Mutating an antibody Fv against a single-stranded DNA-binding protein

The target is the single-stranded DNA-binding protein from Segatella, shown here as a sequence that may be only one domain of it: MKKIENTFTVLGFVGKDAQVREFENASVARFSVAVSRGEKDKEGKTQYTSAFISIEAWRKNENKDSFDRIKKGVMLTCEGYFKPEEWTEEDGTVRNRVIMVANKFYETPEKELEEKKEKGK

The starting binder is an antibody Fv, with each chain numbered sequentially from its first residue: VH: EVKLVESEGGLVQPGSSMKFSCTASGFTFNDIFMAWVRQVPGKGLEWVANINDVLDSSDYLDSLKSRFIISRDNAKNILYLQMSSLKSEDTATYYCARFNLDLGHDYWGQGTTLTVSS VL: DIVMTQSQKFMSTSVGDRVSVTCKASQNVRIFLAWYQQKPGQSPKALIYSAKKRLSGVPDRFTGSGSGTDFTLTINNVQSEDLAYFCQQGNFARSTFGGGTKLEIK

A model of the two together, with the target as the first chain:
């Protein structure tokens, strides 16, 4: 039986400093990562688009200082999973969204910058 | 095929306001960073501001934050720079530029000249 | 702010020569360094990104090198239209440019 998987890895620039909110036992950092995508058009010329991906990360309150590295303009590697959320509105309409939760995040090492550029093509 | 065309420049007095526009074509304008960069005659380039409207993400040269506002109209493919309380040191050629996260400022407009003189 | 310094404002050279334009950053900018060419009366044109990579359509006579704080643009076979070169650090957050280096062609 194949293992069921739910993972992502993204590498990009932090769009704004993380917004940190503290709860009783844990803290969350909410931030965005700017990413790009190159695709060839009909004529073989690469066209680039950019987008922000919203990410959240959780830490115990004693470890929330690790969020300090999430600064605008820093190139960050984020690894995590997709968290589905579903709710029913008052009119009975079911809504859903998918949240990206980073388990691991770090400033991208120079070696990985060279590898990412190769793969991102 | 990428084309960036700035609006006409002008001569204004100190303390005045002025708004530049830049019309973009030949690429998908949404979800790409746009920038303003200026050049004082005979001197180097100075980054003014950039914007991507997906997360309301704009940034400015610190000395210009209080006086300059960058904005965009994605329906019309137009980038704007609203400048107020103009000073003689704002005299420059202003360039509209596209900023690609991988390639940098890969396309530039022809430039438009602002002269602030009493 | 990160200051980008191009210590030589002018460089004398001849058509066909090999020239090296230098750029120093006041802080480590890793590989996030770009080079631009500007001709009189024209807007800048991007040449090099990520310190070493040429944009599409840029001739291979232009070569970028360096990382961290010290960067070089090498121009082989200088041509009469080669005029001014600027370095730039940064991403979308805060960019800064060097003061520029102008080639004086004999």
């Amino acid at each position: 039986m194949k293992k069921i998987e739910n993972t992502f890895t993204v590498l990009g620039f932090v769009g704004k400093d993380a917004q940190v909110r503290e709860f009783e036992n844990a803290s969350v950092a909410r931030f965005s990562v700017a990413v790009s995508r190159g695709e060839k058009d009909k004529e073989g010329k690469t066209q680039y688009t950019s987008a922000f991906i919203s990410i959240e990360a959780w830490r115990k309150n004693e470890n929330k200082d690790s969020f300090d590295r999430i600064k605008k303009g820093v190139m960050l590697t984020c690894e995590g999973y997709f968290k589905p959320e579903e709710w029913t509105e008052e009119d009975g309409t079911v809504r859903n969204r998918v949240i990206m939760v980073a388990n691991k995040f770090y400033e991208t090492p120079e070696k990985e910058l060279e590898e990412k550029k190769e793969k991102g093509k | 095929e990428v084309k960036l065309v700035e609006s006409e420049g002008g001569l204004v007095q100190p303390g005045s306001s002025m708004k530049f526009s830049c019309t973009a074509s030949g690429f998908t304008f949404n979800d790409i960073f746009m920038a303003w960069v200026r050049q004082v005659p005979g001197k180097g380039l100075e980054w003014v501001a950039n914007i991507n409207d997906v997360l309301d993400s704009s940034d400015y040269l610190d000395s210009l934050k209080s006086r300059f506002i960058i904005s965009r109209d994605n329906a019309k493919n137009i980038l704007y720079l609203q400048m107020s309380s103009l000073k003689s040191e704002d005299t420059a050629t202003y360039y509209c530029a596209r900023f690609n996260l991988d390639l940098g400022h890969d396309y530039w407009g022809q430039g438009t000249t602002l002269t602030v003189s009493s | 702010d990160i200051v980008m310094t191009q210590s030589q404002k002018f460089m004398s050279t001849s058509v066909g020569d090999r020239v090296s334009v230098t750029c120093k950053a006041s802080q480590n900018v890793r590989i996030f360094l770009a080079w631009y060419q500007q001709k009189p009366g024209q807007s800048p044109k991007a040449l090099i990104y990520s310190a070493k990579k040429r944009l599409s359509g840029v001739p291979d006579r232009f070569t970028g090198s360096g990382s961290g704080t010290d960067f070089t643009l090498t121009i082989n076979n200088v041509q009469s239209e080669d005029l001014a070169y600027f370095c730039q650090q940064g991403n979308f957050a805060r960019s800064t440019f060097g003061g520029g280096t102008k080639l004086e062609i004999k």

Every structure and every binding outcome below was computed, and none was measured.

Trial 1. The mutation was heavy-chain I32->H. In the starting binder, I32 sat in the first heavy-chain loop and made only slight contact with the target's Y48. Judged against the template, the I32->H variant's predicted hold on the target was looser, so the starting binder remained the template. The modelling gave no dependable position for H32, so the contacts don't explain the loss.

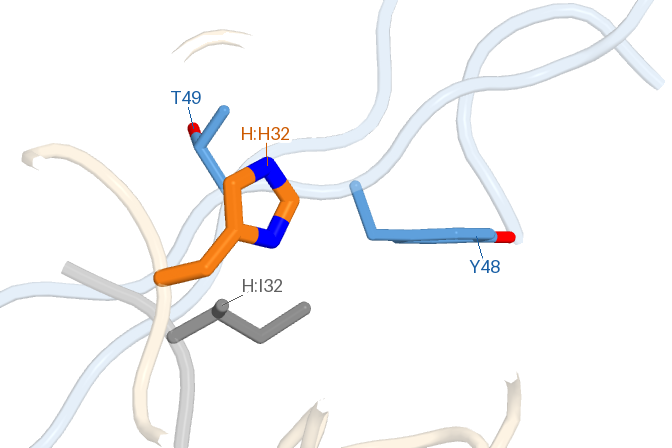
Heavy-chain I32->H near target residues Y48 and T49, with the old side chain in gray, the new one in orange and the target's residues in blue. Here and below, any dashes link polar atoms that lie close in one sampled model; the text counts only contacts that most of the models share.

Trial 2. Two mutations were made together: heavy-chain D59->E and light-chain A93->W. D59, in the second heavy-chain loop, formed a salt bridge with the target's K72, and A93, in the third light-chain loop, rested against the same lysine. With both changes, the binder was predicted to underperform the template, which was kept. Neither new side chain could be placed reliably. Glutamate keeps aspartate's negative charge, so the much bulkier tryptophan may have been the harder change to fit, but the pair was never separated.

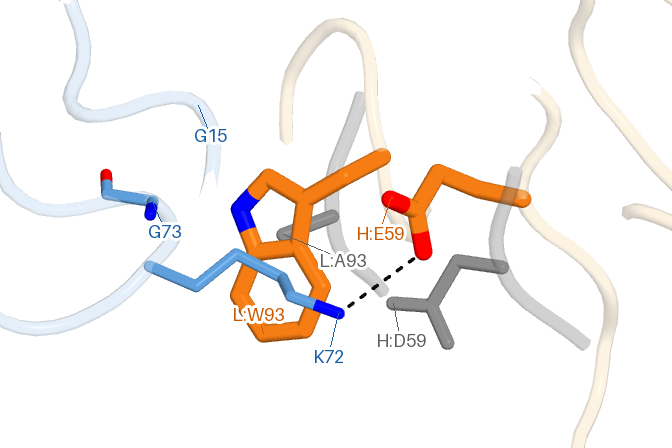
Light-chain A93->W and heavy-chain D59->E near target residues G15, K72 and G73.

Trial 3. The mutation was heavy-chain D102->P, in the third heavy-chain loop, where D102 hydrogen-bonded to the target's S36. Introducing it into the binder was predicted to leave affinity for the target about the same, and the template did not change. P102 lay against the target's Y48, while neighboring heavy-chain L101 gained contact with F13 and lost it with S50. Nonpolar contact probably made up for the lost hydrogen bond.

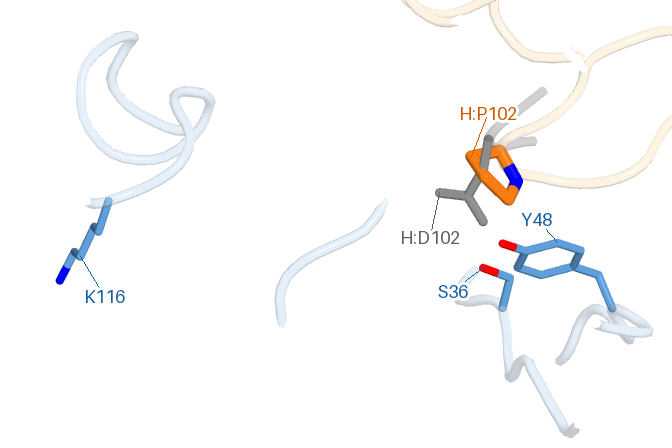
Heavy-chain D102->P near target residues S36, Y48 and K116.

Trial 4. Heavy-chain D102->P was tried again, now with light-chain F92->V. D102 still bonded to the target's S36 in the template, and F92 packed against F13, G15 and A34. Benchmarked against the template, the double variant was predicted to rank lower for binding, and it was set aside. No trustworthy arrangement emerged for either new residue. Since D102->P alone had been about neutral, suspicion falls on F92->V: valine is much smaller than phenylalanine and probably filled the space less well.

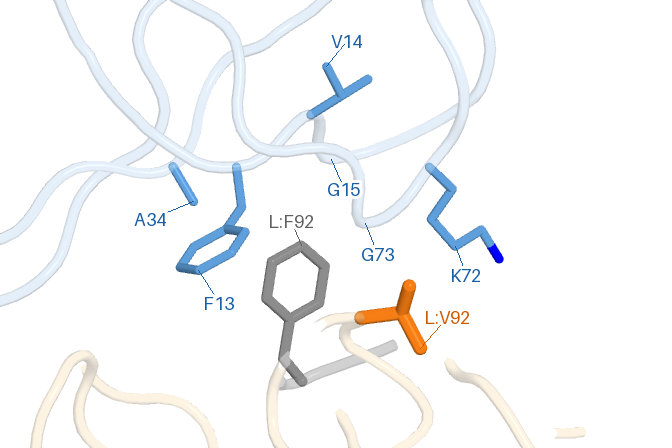
Light-chain F92->V, laid onto the earlier design's pose, near target residues F13, V14, G15, A34, K72 and G73.

Trial 5. The mutations were heavy-chain N100->Y and light-chain A93->D. N100 rested on the target's Y48, and A93 on K72. In silico, the variant's affinity declined relative to the template, which stayed in place. Neither replacement had a well-defined position. An aspartate near K72 looks favorable on charge alone, yet it did not rescue the pair; the bulk of tyrosine may have been a problem, though the trial cannot say which mutation did the harm.

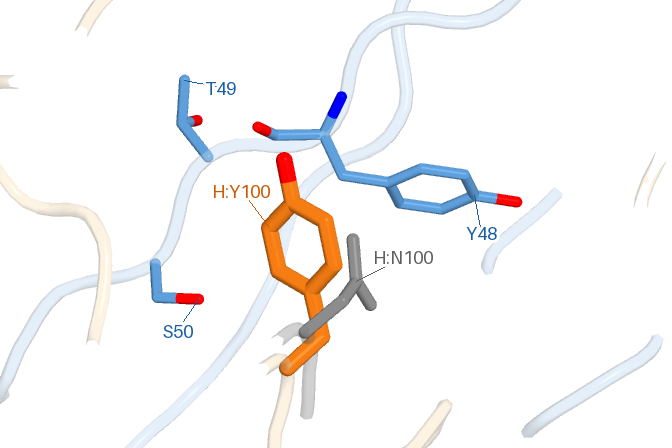
Heavy-chain N100->Y, laid onto the earlier design's pose, near target residues Y48, T49 and S50.

Trial 6. Two heavy-chain mutations were combined: N52->V and L101->F. N52 packed on the target's F52, while L101 sat among A34, V35, S36 and S50. The predicted effect on binding was unfavorable, and the template was retained. The model was unsure where both new side chains belonged. Phenylalanine is larger than leucine and may have been too big for that site, but the role of N52->V remains open.

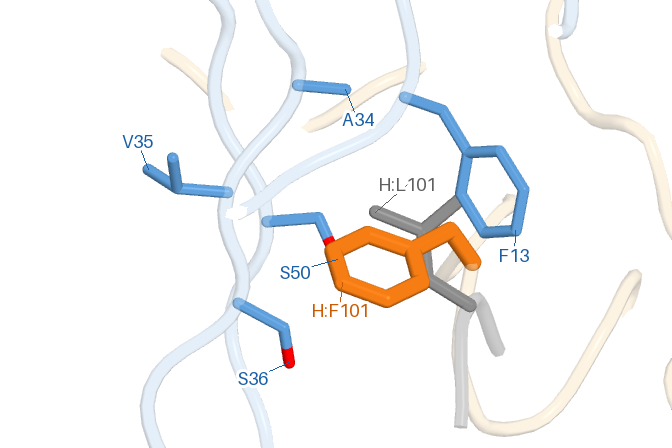
Heavy-chain L101->F near target residues F13, A34, V35, S36 and S50.

Trial 7. Heavy-chain D53->T was paired with heavy-chain D102->P. D53 had no steady contact with the target, and D102 bonded to S36. Judged against the template, the double variant's predicted hold on the target was firmer, and it became the new template. T53 made a slight contact with S50, and P102 again lay on Y48. Heavy-chain F33 gained contact with A34, and L101 gained F13 and a hydrogen bond from its own backbone to S36, while losing its packing on S50. Because D102->P alone had been about neutral, D53->T probably mattered, alone or in combination.

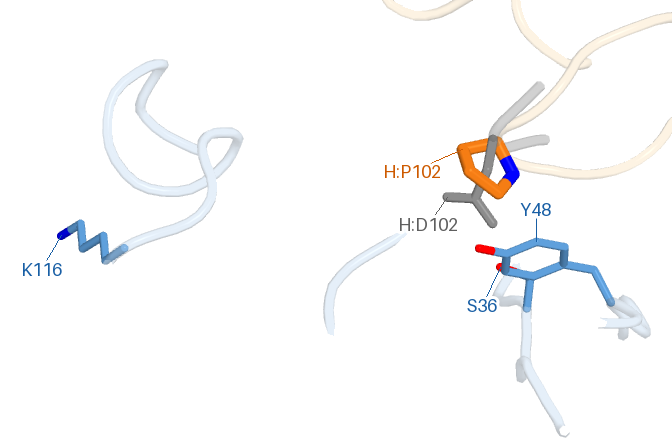
Heavy-chain D102->P near target residues S36, Y48 and K116.

Trial 8. The mutations were heavy-chain I32->H and light-chain F92->I. In this template I32 grazed the target's Y48, and F92 packed on F52. The binder was predicted to outperform the template and replaced it. H32 now hydrogen-bonded to the backbone of Y48, and I92 packed on both F13 and F52. Heavy-chain N100 and light-chain N91 gained hydrogen bonds to the backbones of Y48 and G73, while contacts from heavy-chain F33 to A34 and light-chain R30 to E110 were lost. Light-chain R94 also no longer sat close to the like-charged K72, which may have helped. The two mutations' shares are unknown.

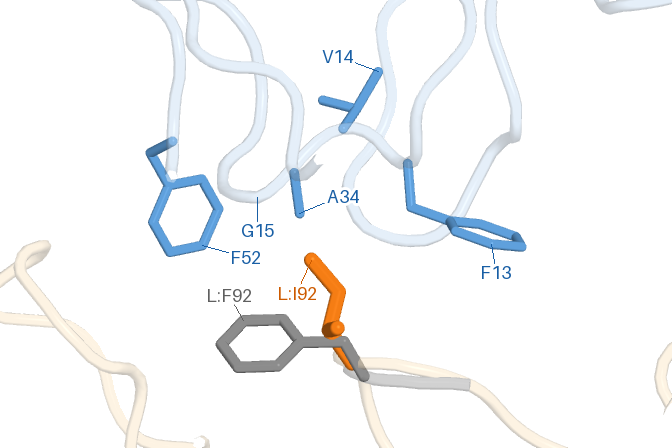
Light-chain F92->I near target residues F13, V14, G15, A34 and F52.

Trial 9. Heavy-chain N100->D was combined with light-chain L33->V. N100 hydrogen-bonded to the backbone of the target's Y48, whereas L33 had no steady target contact. Introducing both into the binder was predicted to lower its affinity for the target by a wide margin, so the template held. D100 still packed on Y48 but without the hydrogen bond, and V33 touched nothing on the target. The lost bond may have contributed, but the contacts do not account for so large a drop.

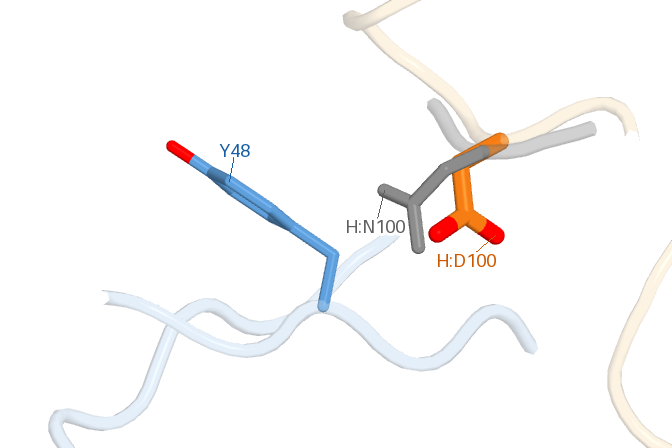
Heavy-chain N100->D near target residue Y48.

Trial 10. Three mutations came together: heavy-chain N52->Y and V54->P, and light-chain K53->N. N52 packed on the target's F52, V54 only brushed it, and K53 had no steady contact. Benchmarked against the template, the variant was predicted to rank higher for binding and was carried forward. Y52 packed on F52, P54 still only brushed it, and N53 remained without contact. Heavy-chain H32 gained T49, and F33 gained A34 and A51; heavy-chain D59 lost packing on K72 and light-chain N91 lost packing on G73. Tyrosine's larger aromatic surface beside F52 is a plausible reason, though no mutation was isolated.

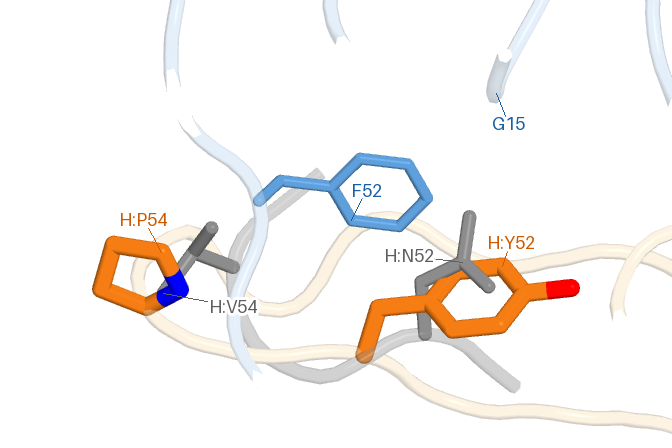
Heavy-chain N52->Y and V54->P near target residues G15 and F52.

Trial 11. The mutations were heavy-chain T53->V and L101->K, and light-chain S56->G. T53 shared a backbone-to-backbone hydrogen bond with the target's F52. L101 packed on F13 and A34, and its backbone bonded to S36 and S50. S56 lightly touched K45. In silico, the variant's affinity fell far below the template's, and the template stood. None of the three replacements settled into a reliable pose. Lysine's charge probably suited the nonpolar surroundings of L101 poorly, but the other changes cannot be excluded.

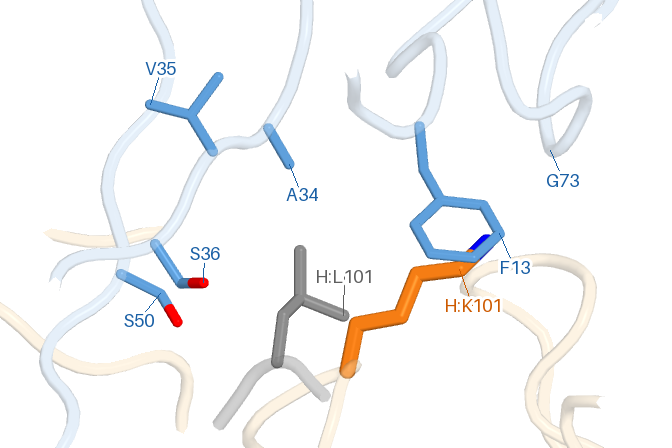
Heavy-chain L101->K, laid onto the earlier design's pose, near target residues F13, A34, V35, S36, S50 and G73.

Trial 12. Three heavy-chain mutations were made: F33->L, P102->G and L103->D. F33 packed on the target's A34, S50, A51 and F52, while P102 and L103 both lay against Y48. The predicted effect on binding was strongly unfavorable, leaving the template unchanged. No new contact could be assigned with confidence. All three changes removed nonpolar bulk, a likely common problem, though their separate costs are unknown.

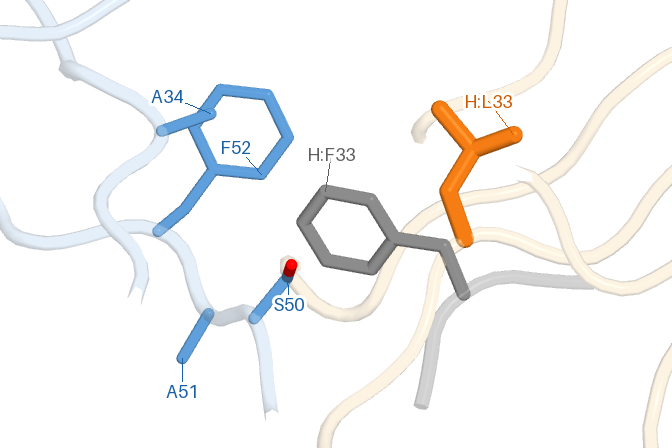
Heavy-chain F33->L, laid onto the earlier design's pose, near target residues A34, S50, A51 and F52.

Trial 13. Heavy-chain T53->G was tested alone, at the residue whose backbone bonded to that of the target's F52. Judged against the template, the variant's predicted hold on the target was looser, and the mutation was dropped. G53 had no steady target contact. Elsewhere, heavy-chain H32 lost its packing on T49, and the backbone of L101 lost its bond to S36. Glycine has no side chain to rest on the target, which may be part of the reason.

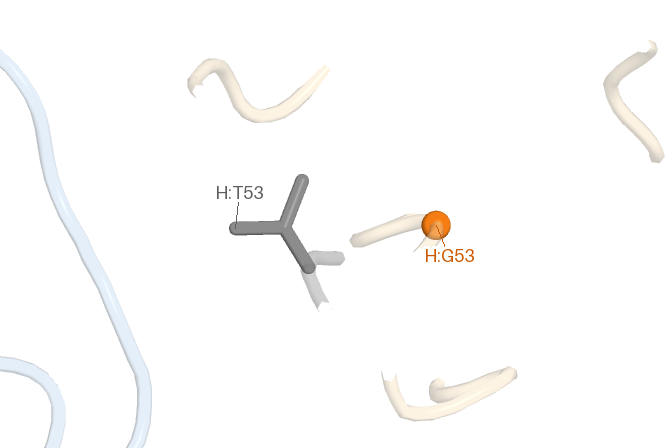
Heavy-chain T53->G, with the old binder laid onto the new pose and no target residue close enough to be drawn.

Trial 14. Heavy-chain N100->D returned, this time alone. N100 packed on the target's Y48, hydrogen-bonded to that residue's backbone and also bonded to S50. The binder was predicted to outperform the template and took its place. D100 packed on Y48 and T49 and hydrogen-bonded to S50, including its backbone. Aspartate's charged, polar side chain probably suited these polar partners. This makes L33->V a suspect in trial 9, but the template had changed since then, so the comparison is not clean.

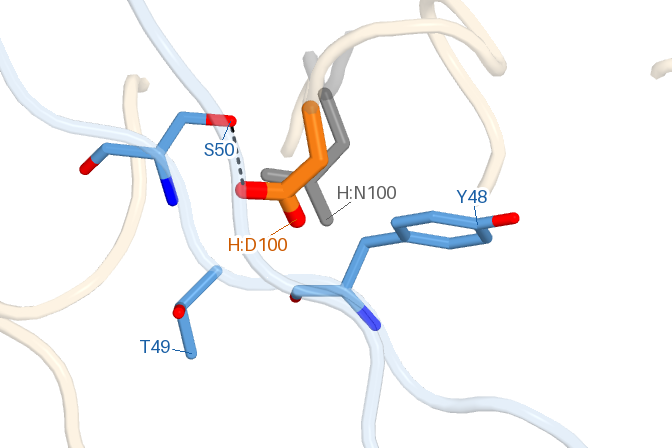
Heavy-chain N100->D near target residues Y48, T49 and S50.

Trial 15. Heavy-chain F33->L was joined by heavy-chain Y52->R. F33 packed on the target's A34, S50, A51 and F52, and Y52 packed on F52. Introducing both was predicted to lower affinity for the target greatly, and the template was kept. Neither new side chain could be located with confidence. Both mutations removed an aromatic ring near F52, a likely cost, although their effects were not separated.

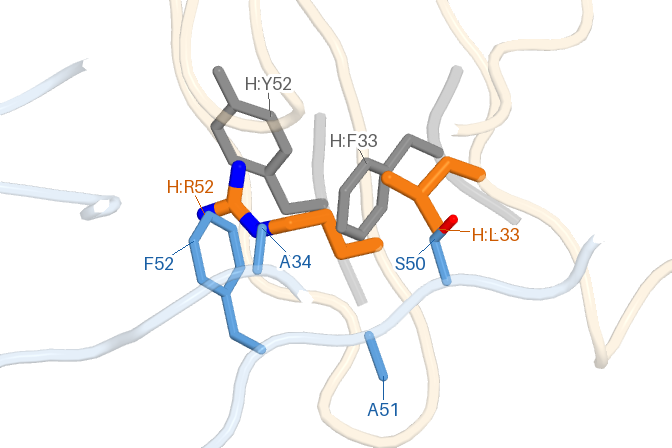
Heavy-chain F33->L and Y52->R near target residues A34, S50, A51 and F52.

Trial 16. The mutations were heavy-chain L101->T and P102->F. L101 packed on the target's F13 and A34 while its backbone bonded to S36 and S50, and P102 rested on Y48. Benchmarked against the template, the variant was predicted to rank far lower for binding and was not adopted. The modelled positions of both replacements were too uncertain to read. Threonine is smaller and more polar than leucine, so it probably filled the site less well, but P102->F may share the blame.

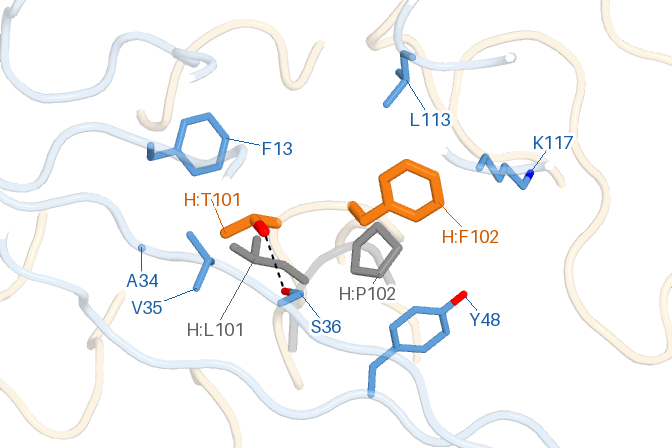
Heavy-chain L101->T and P102->F near target residues F13, A34, V35, S36, Y48, L113 and K117.

Trial 17. Heavy-chain P102->S was tested alone, replacing the proline that packed on the target's Y48. In silico, the variant's affinity declined steeply relative to the template, which again stayed. S102 had no dependable pose. Serine offers less nonpolar surface to Y48, which may explain part of the drop.

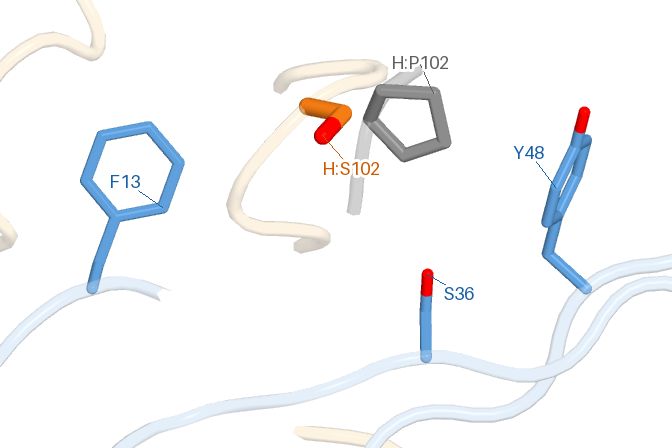
Heavy-chain P102->S, laid onto the earlier design's pose, near target residues F13, S36 and Y48.

The best design overall was the one from trial 14, predicted to bind far better than the start. It carries heavy-chain I32->H, N52->Y, D53->T, V54->P, N100->D and D102->P, plus light-chain K53->N and F92->I: VH: EVKLVESEGGLVQPGSSMKFSCTASGFTFNDHFMAWVRQVPGKGLEWVANIYTPLDSSDYLDSLKSRFIISRDNAKNILYLQMSSLKSEDTATYYCARFDLPLGHDYWGQGTTLTVSS VL: DIVMTQSQKFMSTSVGDRVSVTCKASQNVRIFLAWYQQKPGQSPKALIYSAKNRLSGVPDRFTGSGSGTDFTLTINNVQSEDLAYFCQQGNIARSTFGGGTKLEIK

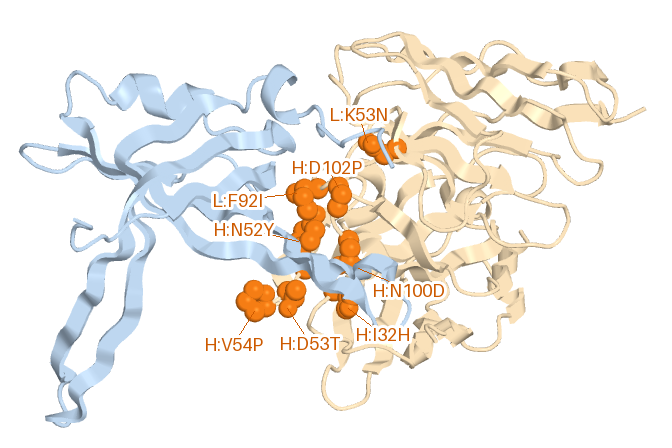
The whole final complex, with the target in pale blue, the binder in pale orange and the side chains that differ from the start as orange spheres.

What this target wants from a binder

The predictions favor a heavy chain that sets aromatic side chains against the target's F52. F33 and Y52 do this in the final design, and combinations that replaced them with leucine and arginine fared much worse. Position 53 favors threonine over glycine, with its backbone bonded to that of F52.

In the third heavy-chain loop, position 100 favors a compact, polar side chain: aspartate, tested alone, improved on asparagine beside Y48, T49 and S50. Position 101 favors leucine against F13 and A34; phenylalanine, lysine and threonine all appeared in losing combinations, so the evidence is consistent but shared. Proline at 102 was about neutral when it first replaced aspartate, yet changing it to serine later was very costly, so its value seems to depend on the surrounding design.

On the light chain, position 92 favors a side chain with enough nonpolar bulk to reach F13, A34 and F52. Isoleucine came with a gain and valine with a loss, each alongside another mutation. F32 against F13, M75 and L113, I31 against L113, and R30 paired with E107 also support the modelled interface, but none was varied. Heavy-chain D59 pairs with K72, and its one substitution was not tested alone.

The predictions advise against charge at heavy-chain 101, loss of aromatic rings near F52, and small polar or flexible replacements at heavy-chain 102 and 53. They also urge caution with residues that never touch the target, such as light-chain L33, whose mutation accompanied a large loss that the contacts could not explain.